Mutating an antibody Fv against a Bordetella DUF192 protein

The target is a DUF192 domain-containing protein from an unclassified Bordetella: MAGPTHAQGITEPQAVLPKTQLSAGIHIIQAEVANSDETRQRGLMFRKRLDGNDGMLFVFERPDKQCFWMHNTPLPLSIAFIADDGTIVNIDDMAPETDDTHCSRKPVRYALEMAQGWFADHGISAGKKIDGLP

The starting Fv, numbered sequentially along each chain, is: VH: QVKLVESGGGVVQPGRSLRLSCEASGFTFSDYYIHWVRQAPGKGLEWVAVITSVLGKTYYADSVKGRFTISRDNSKNTVFMQMDSLRAEDTAVYYCHRIEYKIGKEYYYWGQGTLVTVSS VL: DIQMTQSPSTLSASVGDRVTITCRASQSIEKFLAWYQQKAGKAPKLLIYKASNLGSGVPSRFSGSGSETDFTLTISSLQPDDVATYYCQQLPKTLRTFGQGTKVEIK

Modelled complex:
């Protein structure tokens, strides 16, 4: 049966994306990689679970200022904005289903979403490096 | 077709209550945020309230916080706004409104509006 | 709250003129700004989203520009059908505020 075309809005979670392993010091992260316009816009919208050290890594074609929101996103998240060299620029906590934007303080090549509090719980702050970035 | 139809407007005295309805069709109602926006006669647009999709969270403009309550009944495809302790400055056309976020495009939908008159 | 200030409040121009309306935000809203057209007795109609993207079915004589706090709506060649009131709106806060409006008239 033919499904709906791109004429419909985003109304369901996207399929689980290919994962990559990242690390922050000794801490291992299993991140789904969103590296296209569609996968980046969908992100974790409508997603109901994000377990343990699972996250989503947003990959941009070039460094730029990036802004994220929690539209249709019921999970509480934290976001780390990551420069081209893998250095975390800033980290924000984002409340579920808020449209307030959270932006990188500098141009970034990556953004990493984890369950809210994950970075603080693992002692990870701005200035720390993320390894394994594509 | 996406359709939003407001009802329940009327003339009321200050201090009284009124309940507005916005009946939706042509889309999966439960998946979308629904907003109320109002416009006093001869004046500009003012955002009033929103109810979210998944969690049903509610947010209000300061001018109505504590007096207005937005709610939704997904089984009836309807958003309500209970307006208590009405004031003359609440006199306006009330629109319900939603935005559809597609890949690379956004679509904005408005109802026709319902007039609320609070006369002192 | 983010305050949105439009100017001018009223603008009179001739058919064919380039028309410019400005909107200033009290703090940065990046580029998350919409422009609306509203004709008397009608609901608002989207013209521009994200500061510069043309809404569906909107004539190409409309354009938007700007970022951070200063934004512009331009009508490259004013037409009689463009007589209306125009509003900007900020979107990066859940409490979405509008500018006070700009009424555009034909001389």
């Amino acid at each position: 049966m033919a499904g709906p075309t791109h004429a419909q809005g985003i109304t369901e979670p996207q399929a689980v994306l290919p994962k990559t392993q990242l690390s922050a010091g000794i801490h291992i992260i299993q991140a789904e990689v969103a590296n296209s316009d569609e996968t980046r816009q969908r992100g974790l919208m409508f997603r109901k679970r994000l377990d343990g050290n699972d996250g989503m890594l947003f990959v941009f074609e070039r460094p730029d200022k990036q802004c994220f929101w929690m539209h249709n996103t019921p999970l509480p998240l934290s976001i780390a904005f990551i420069a081209d060299d893998g250095t975390i620029v800033n980290i924000d906590d984002m409340a579920p289903e808020t449209d307030d934007t959270h932006c990188s303080r500098k141009p970034v090549r990556y953004a990493l979403e984890m369950a809210q509090g994950w970075f603080a719980d693992h002692g990870i702050s701005a200035g720390k490096k993320i390894d394994g970035l594509p | 077709q996406v359709k939003l139809v407001e009802s329940g407007g009327g003339v009321v005295q200050p201090g009284r209550s009124l309940r507005l309805s916005c009946e939706a069709s042509g889309f999966t109602f439960s998946d979308y945020y629904i907003h109320w926006v109002r416009q006093a006669p001869g004046k500009g647009l003012e955002w009033v309230a929103v109810i979210t999709s998944v969690l049903g969270k509610t947010y209000y403009a300061d001018s109505v916080k504590g007096r207005f309550t937005i709610s939704r009944d997904n089984s009836k495809n309807t958003v309500f706004m209970q307006m208590d302790s009405l004031r003359a400055e609440d006199t306006a056309v009330y629109y319900c409104h939603r935005i559809e976020y597609k890949i690379g495009k956004e679509y904005y939908y408005w109802g026709q509006g319902t007039l609320v008159t609070v006369s002192s | 709250d983010i305050q949105m200030t439009q100017s001018p409040s009223t603008l009179s121009a001739s058919v064919g003129d380039r028309v410019t309306i400005t909107c200033r935000a009290s703090q940065s809203i990046e580029k998350f700004l919409a422009w609306y057209q509203q004709k008397a007795g009608k609901a608002p109609k989207l013209l521009i989203y994200k500061a510069s993207n043309l809404g569906s079915g909107v004539p190409s004589r409309f354009s938007g520009s700007g970022s951070e706090t200063d934004f512009t709506l331009t009508i490259s060649s004013l037409q009689p059908d463009d007589v209306a009131t125009y509003y900007c709106q900020q979107l990066p806060k859940t409490l979405r505020t509008f500018g006070q409006g700009t009424k555009v008239e034909i001389k």

All structures and binding effects described here are computed, not measured.

After heavy-chain V54M+Y101E and light-chain F32I, the Fv likely binds far more loosely. In the parent sequence, heavy-chain V54 rests against target F46, P74 and E97, heavy-chain Y101 against target W69 and H71, and light-chain F32 against target C67 and T101. The mutant cannot be placed reliably, plausibly because all these patches are disturbed at once.

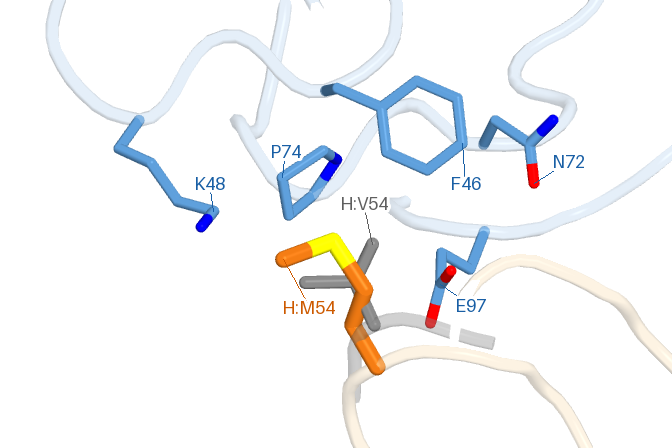
Heavy-chain V54M overlaid on the parent pose near target F46, P74 and E97, with the old side chain gray, the new one orange and target residues blue. Only one of the repeated predictions is pictured each time, with dashes for its possible hydrogen bonds; the description keeps to bonds found in a majority of the models.

With heavy-chain Y59E+Y101M and light-chain R96M applied, predicted binding is sharply reduced. No dependable pose emerges, but the mutations remove the heavy-chain Y101 ring, the heavy-chain Y59 hydroxyl that bonds to the target E97 backbone, and the light-chain R96 charge that pairs with target D99.

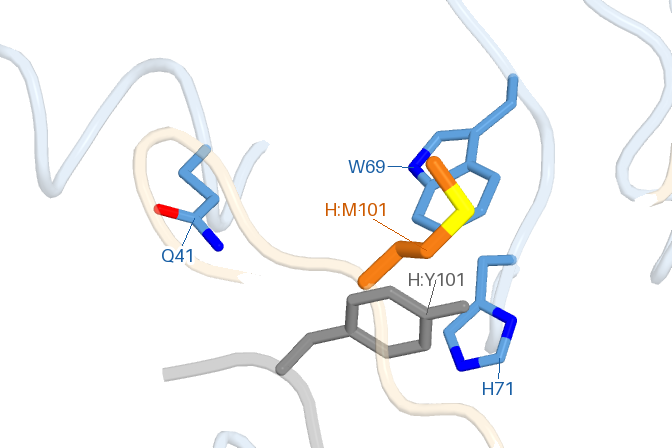
Heavy-chain Y101M overlaid on the parent pose beside target Q41, W69 and H71.

The heavy-chain Y33Q+K102A design is predicted to bind better and becomes the parent sequence. Q33 gives up the tyrosine's contacts with target N72 but stays against H71, and its amide hydrogen-bonds to target D99. A102 loses the lysine's bond to the target A7 backbone, yet still touches A7 and keeps its own backbone bond to target Q41. Heavy-chain S53 adds a backbone bond to target E97, and heavy-chain Y107 meets target H6. Either mutation could be responsible.

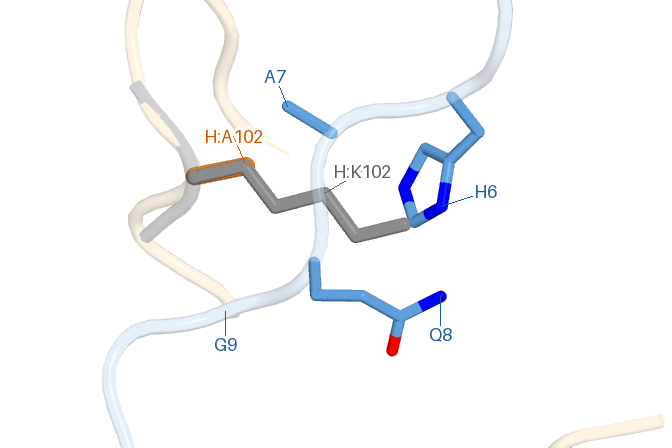
Heavy-chain K102A beside target H6, A7, Q8 and G9.

The design with heavy-chain S53N+Y107L and light-chain L91W is expected to lose affinity. The tryptophan reaches target W69, but the asparagine loses serine's hydrogen bonds to target N72 and E97, and heavy-chain L107 lets go of target H6. The new packing apparently cannot repay those losses.

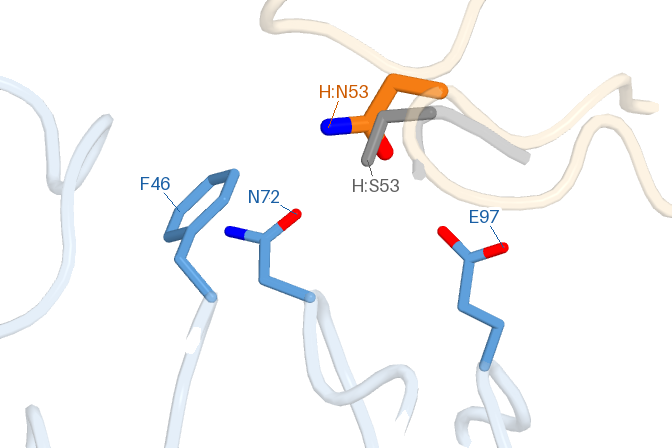
Heavy-chain S53N with target F46, N72 and E97.

Assessed against the target, heavy-chain V54F with light-chain P92L+K93S is modelled to bind much less strongly than the parent sequence. The light-chain contacts hardly change. The phenylalanine, however, leaves target F46 for K48, and heavy-chain S53 and Y59 each lose a bond to target E97, suggesting that the ring is too bulky here.

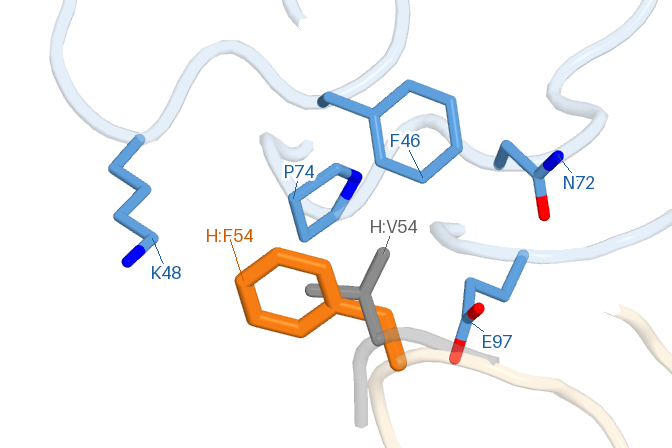
Heavy-chain V54F among target F46, K48, P74 and E97.

Heavy-chain Y107H with light-chain E30Y+K93S seems to diminish predicted affinity greatly. Light-chain Y30 lies against target K65 but cannot form glutamate's salt bridge, although light-chain E68 picks one up. The histidine loses target H6, and bonds from heavy-chain Q33 to target D99 and light-chain T94 to target D100 also disappear.

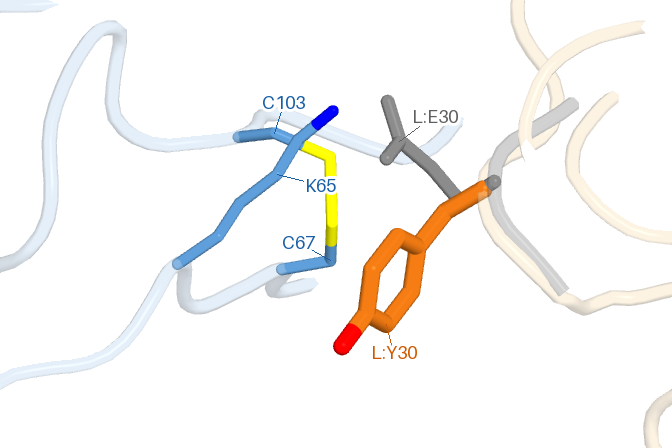
Light-chain E30Y with target K65, C67 and C103.

After heavy-chain S53R+Y59T+Y101R, the Fv likely binds much more loosely. Its pose is uncertain, but long, charged arginines may be poor substitutes for a small serine bonded to target N72 and E97 and a ring lying on target W69 and H71.

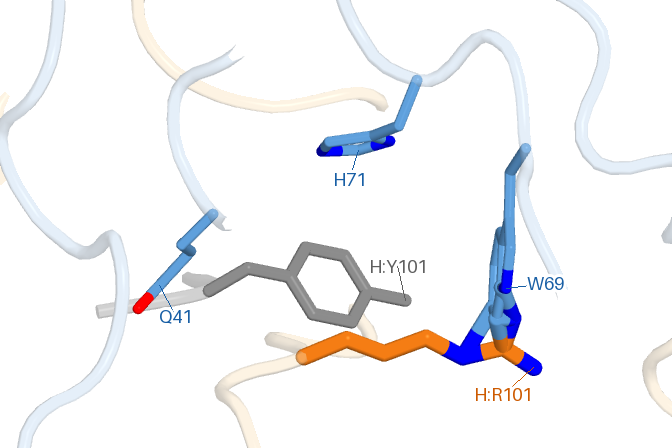
Heavy-chain Y101R with target Q41, W69 and H71.

With heavy-chain D31Y+S53G and light-chain K93Q applied, binding is expected to fall steeply. The aspartate had rested on target T11, while the lysine only grazed target D99 and D100. Glycine cannot supply serine's side-chain hydrogen bonds, though without a trustworthy pose the cause remains open.

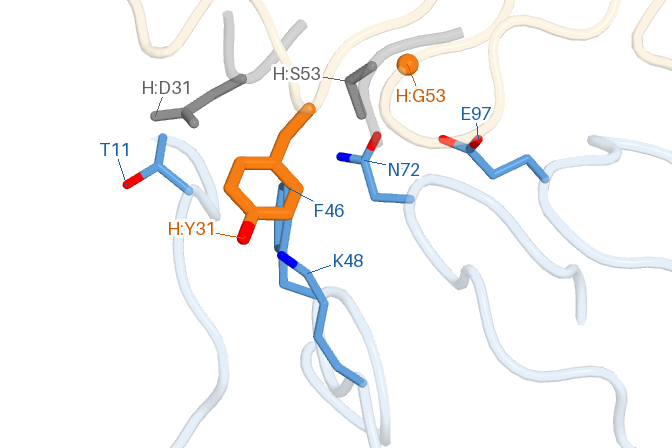
Heavy-chain D31Y+S53G overlaid on the parent pose near target T11, N72 and E97.

The design with heavy-chain Y32H+Y59E and light-chain R96K is predicted to bind far worse. Lysine preserves the salt bridge to target D99, but histidine only brushes target T11, where tyrosine sat firmly. Heavy-chain E59 loses the bond to the target E97 backbone, and its charge may be unwelcome beside this acidic loop.

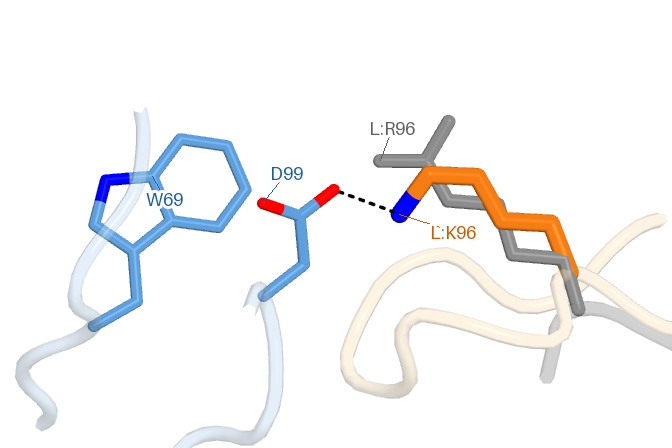
Light-chain R96K with target W69 and D99.

The design with heavy-chain Y32T+S53Y and light-chain P92N is expected to gain affinity, and becomes the parent sequence. The asparagine keeps proline's backbone bond to target T101 and adds a side-chain bond that proline cannot make. Heavy-chain Y53 trades serine's side-chain bonds for packing against target F46, while heavy-chain T32 loses target T11. Heavy-chain Q33 also gains a bond to target H71. The contributions cannot be separated here.

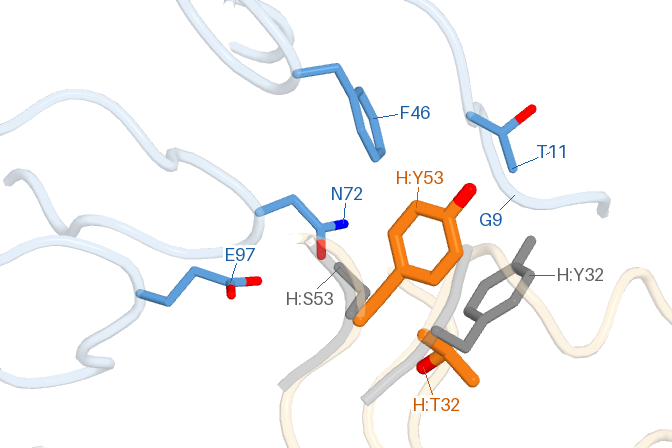
Heavy-chain Y32T+S53Y with target T11, F46, N72 and E97.

Modelled against the target, heavy-chain V54N with light-chain F32T binds less strongly than the parent sequence. The asparagine adds hydrogen bonds to target K48, E97 and the N72 backbone. Threonine, though, loses most of the ring's contact with target C67 and T101, and light-chain E30 no longer pairs with target K65. These losses may outweigh the extra bonds.

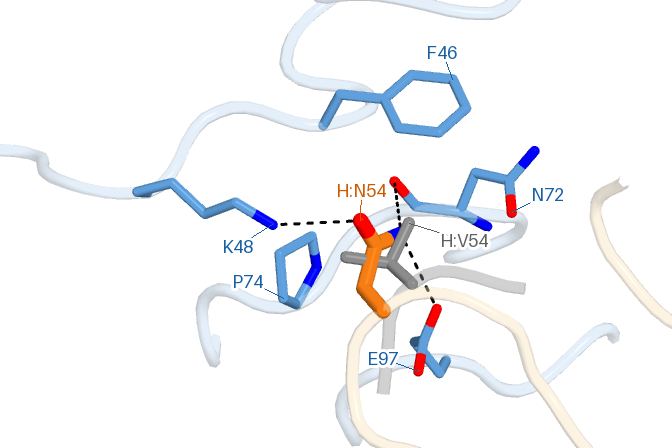
Heavy-chain V54N among target K48, N72, P74 and E97.

Heavy-chain Y59F with light-chain S56Y seems to leave predicted affinity about intact, and the parent sequence stays. Lacking the hydroxyl, phenylalanine loses the bond to target E97 but leans on T98, while the new tyrosine reaches target G3 and P4. Either that bond is dispensable or the new packing offsets it.

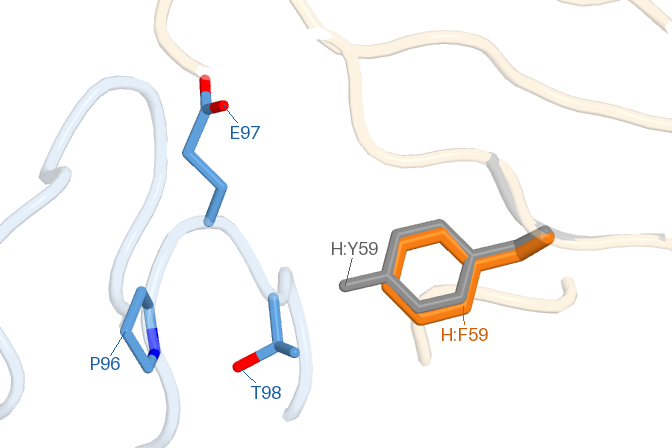
Heavy-chain Y59F beside target P96, E97 and T98.

After heavy-chain V54A+L55N and light-chain E30P, the Fv likely binds far more loosely. No clear binding mode remains. Presumably the smaller or more polar heavy-chain residues cover target P74 poorly, and proline cannot replace the charge facing target K65.

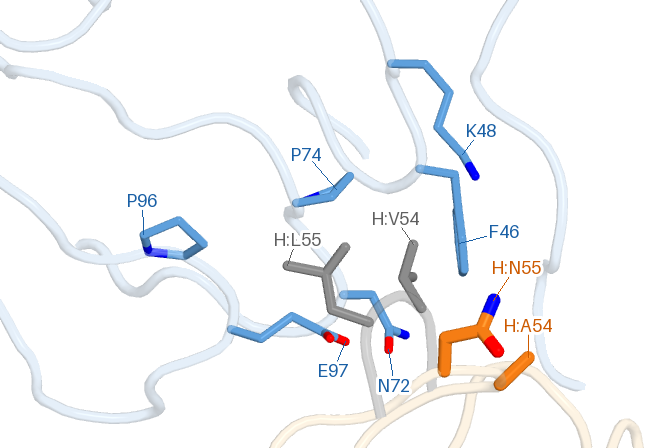
Heavy-chain V54A+L55N overlaid on the parent pose near target F46, P74 and E97.

With heavy-chain Y59M+Y107V and light-chain N92G applied, computed binding is greatly reduced. The tyrosines had contacted target E97 and P4, respectively, and the asparagine side chain had bonded to target T101. Losing them together may explain the drop, but the new geometry is unresolved.

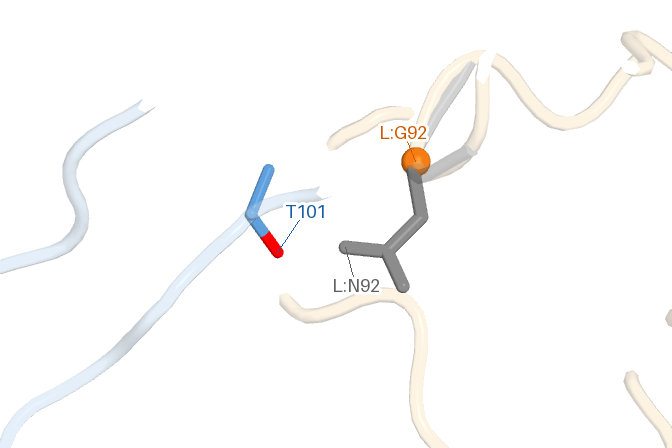
Light-chain N92G overlaid on the parent pose beside target T101.

The design with heavy-chain T32Y+Y53S and light-chain L91K is predicted to bind better and becomes the parent sequence. The heavy-chain reversions restore packing on target T11 and hydrogen bonds to target N72 and E97, and heavy-chain I103 gains contact with target I10. The lysine, like the leucine before it, only skims target D99. It may complement that acidic loop, but its contacts do not explain the gain.

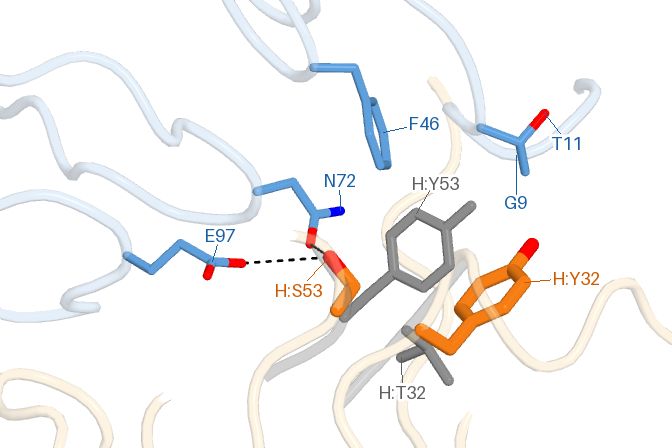
Heavy-chain T32Y+Y53S with target T11, F46, N72 and E97.

The design with heavy-chain Y101G+I103V and light-chain R96E is expected to lose much of its affinity. Glycine abandons target W69 and H71, and valine loses isoleucine's contacts with target I10, E38 and Q41. The charge reversal removes the salt bridge to target D99 and probably adds repulsion.

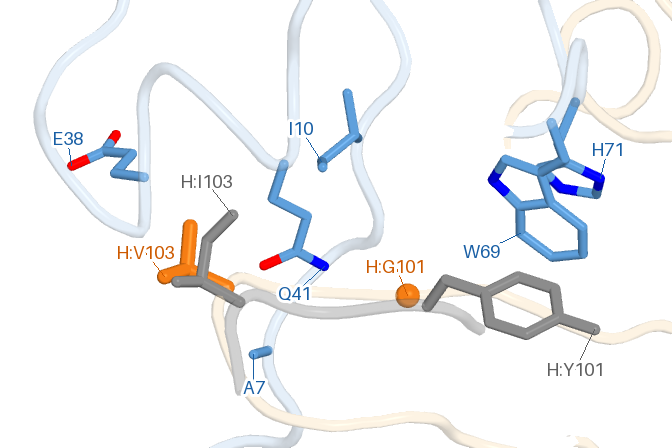
Heavy-chain Y101G+I103V with target I10, E38, Q41, W69 and H71.

In the modelling, heavy-chain Y101L with light-chain T94I+R96I binds far less strongly than the parent sequence. There is no reliable pose to inspect, but isoleucines cannot reproduce the polar side-chain bonds to target D99 and D100, and leucine offers target W69 no aromatic face.

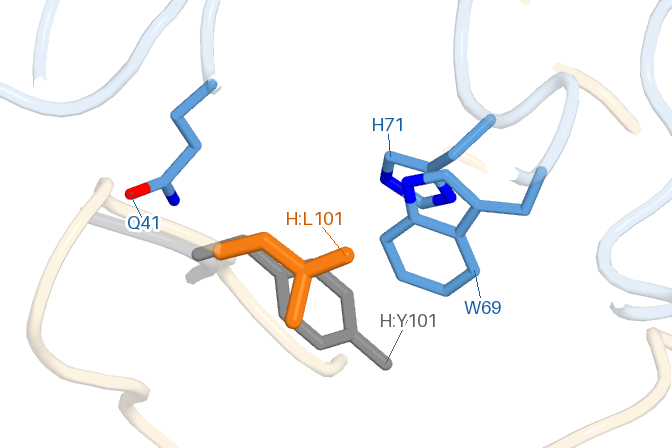
Heavy-chain Y101L overlaid on the parent pose beside target Q41, W69 and H71.

The best design, predicted to bind far better than the start, carries heavy-chain Y33Q+K102A and light-chain L91K+P92N: VH: QVKLVESGGGVVQPGRSLRLSCEASGFTFSDYQIHWVRQAPGKGLEWVAVITSVLGKTYYADSVKGRFTISRDNSKNTVFMQMDSLRAEDTAVYYCHRIEYAIGKEYYYWGQGTLVTVSS VL: DIQMTQSPSTLSASVGDRVTITCRASQSIEKFLAWYQQKAGKAPKLLIYKASNLGSGVPSRFSGSGSETDFTLTISSLQPDDVATYYCQQKNKTLRTFGQGTKVEIK

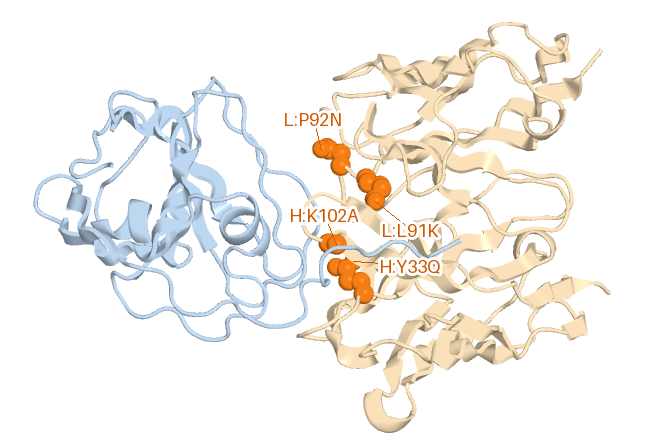
The final complex, with the target pale blue, the Fv pale orange and side chains that differ from the start as orange spheres.

The predictions favor polar partners for the target's acidic loop from E97 to T101: hydroxyls at heavy-chain 52 and 53 and light-chain 94, amides at heavy-chain 33 and light-chain 92, and arginine at light-chain 96. Tyrosine also appears workable at heavy-chain 53, where it meets target F46 instead.

Around those bonds, they favor aromatic rings at heavy-chain 101 against target W69 and H71, at light-chain 32 against target C67, and at heavy-chain 59 beside the acidic loop. Aliphatic heavy-chain V54 and L55 suit target P74, heavy-chain I103 suits target E38 and Q41, and acidic light-chain E30 suits target K65. Alanine suffices at heavy-chain 102.

The predictions disfavor replacing heavy-chain V54 or Y101, or light-chain E30, F32 or R96, and placing negative charge against the acidic loop. Every design that does so fares worse, although each carries other mutations, so the blame on any one position remains an inference.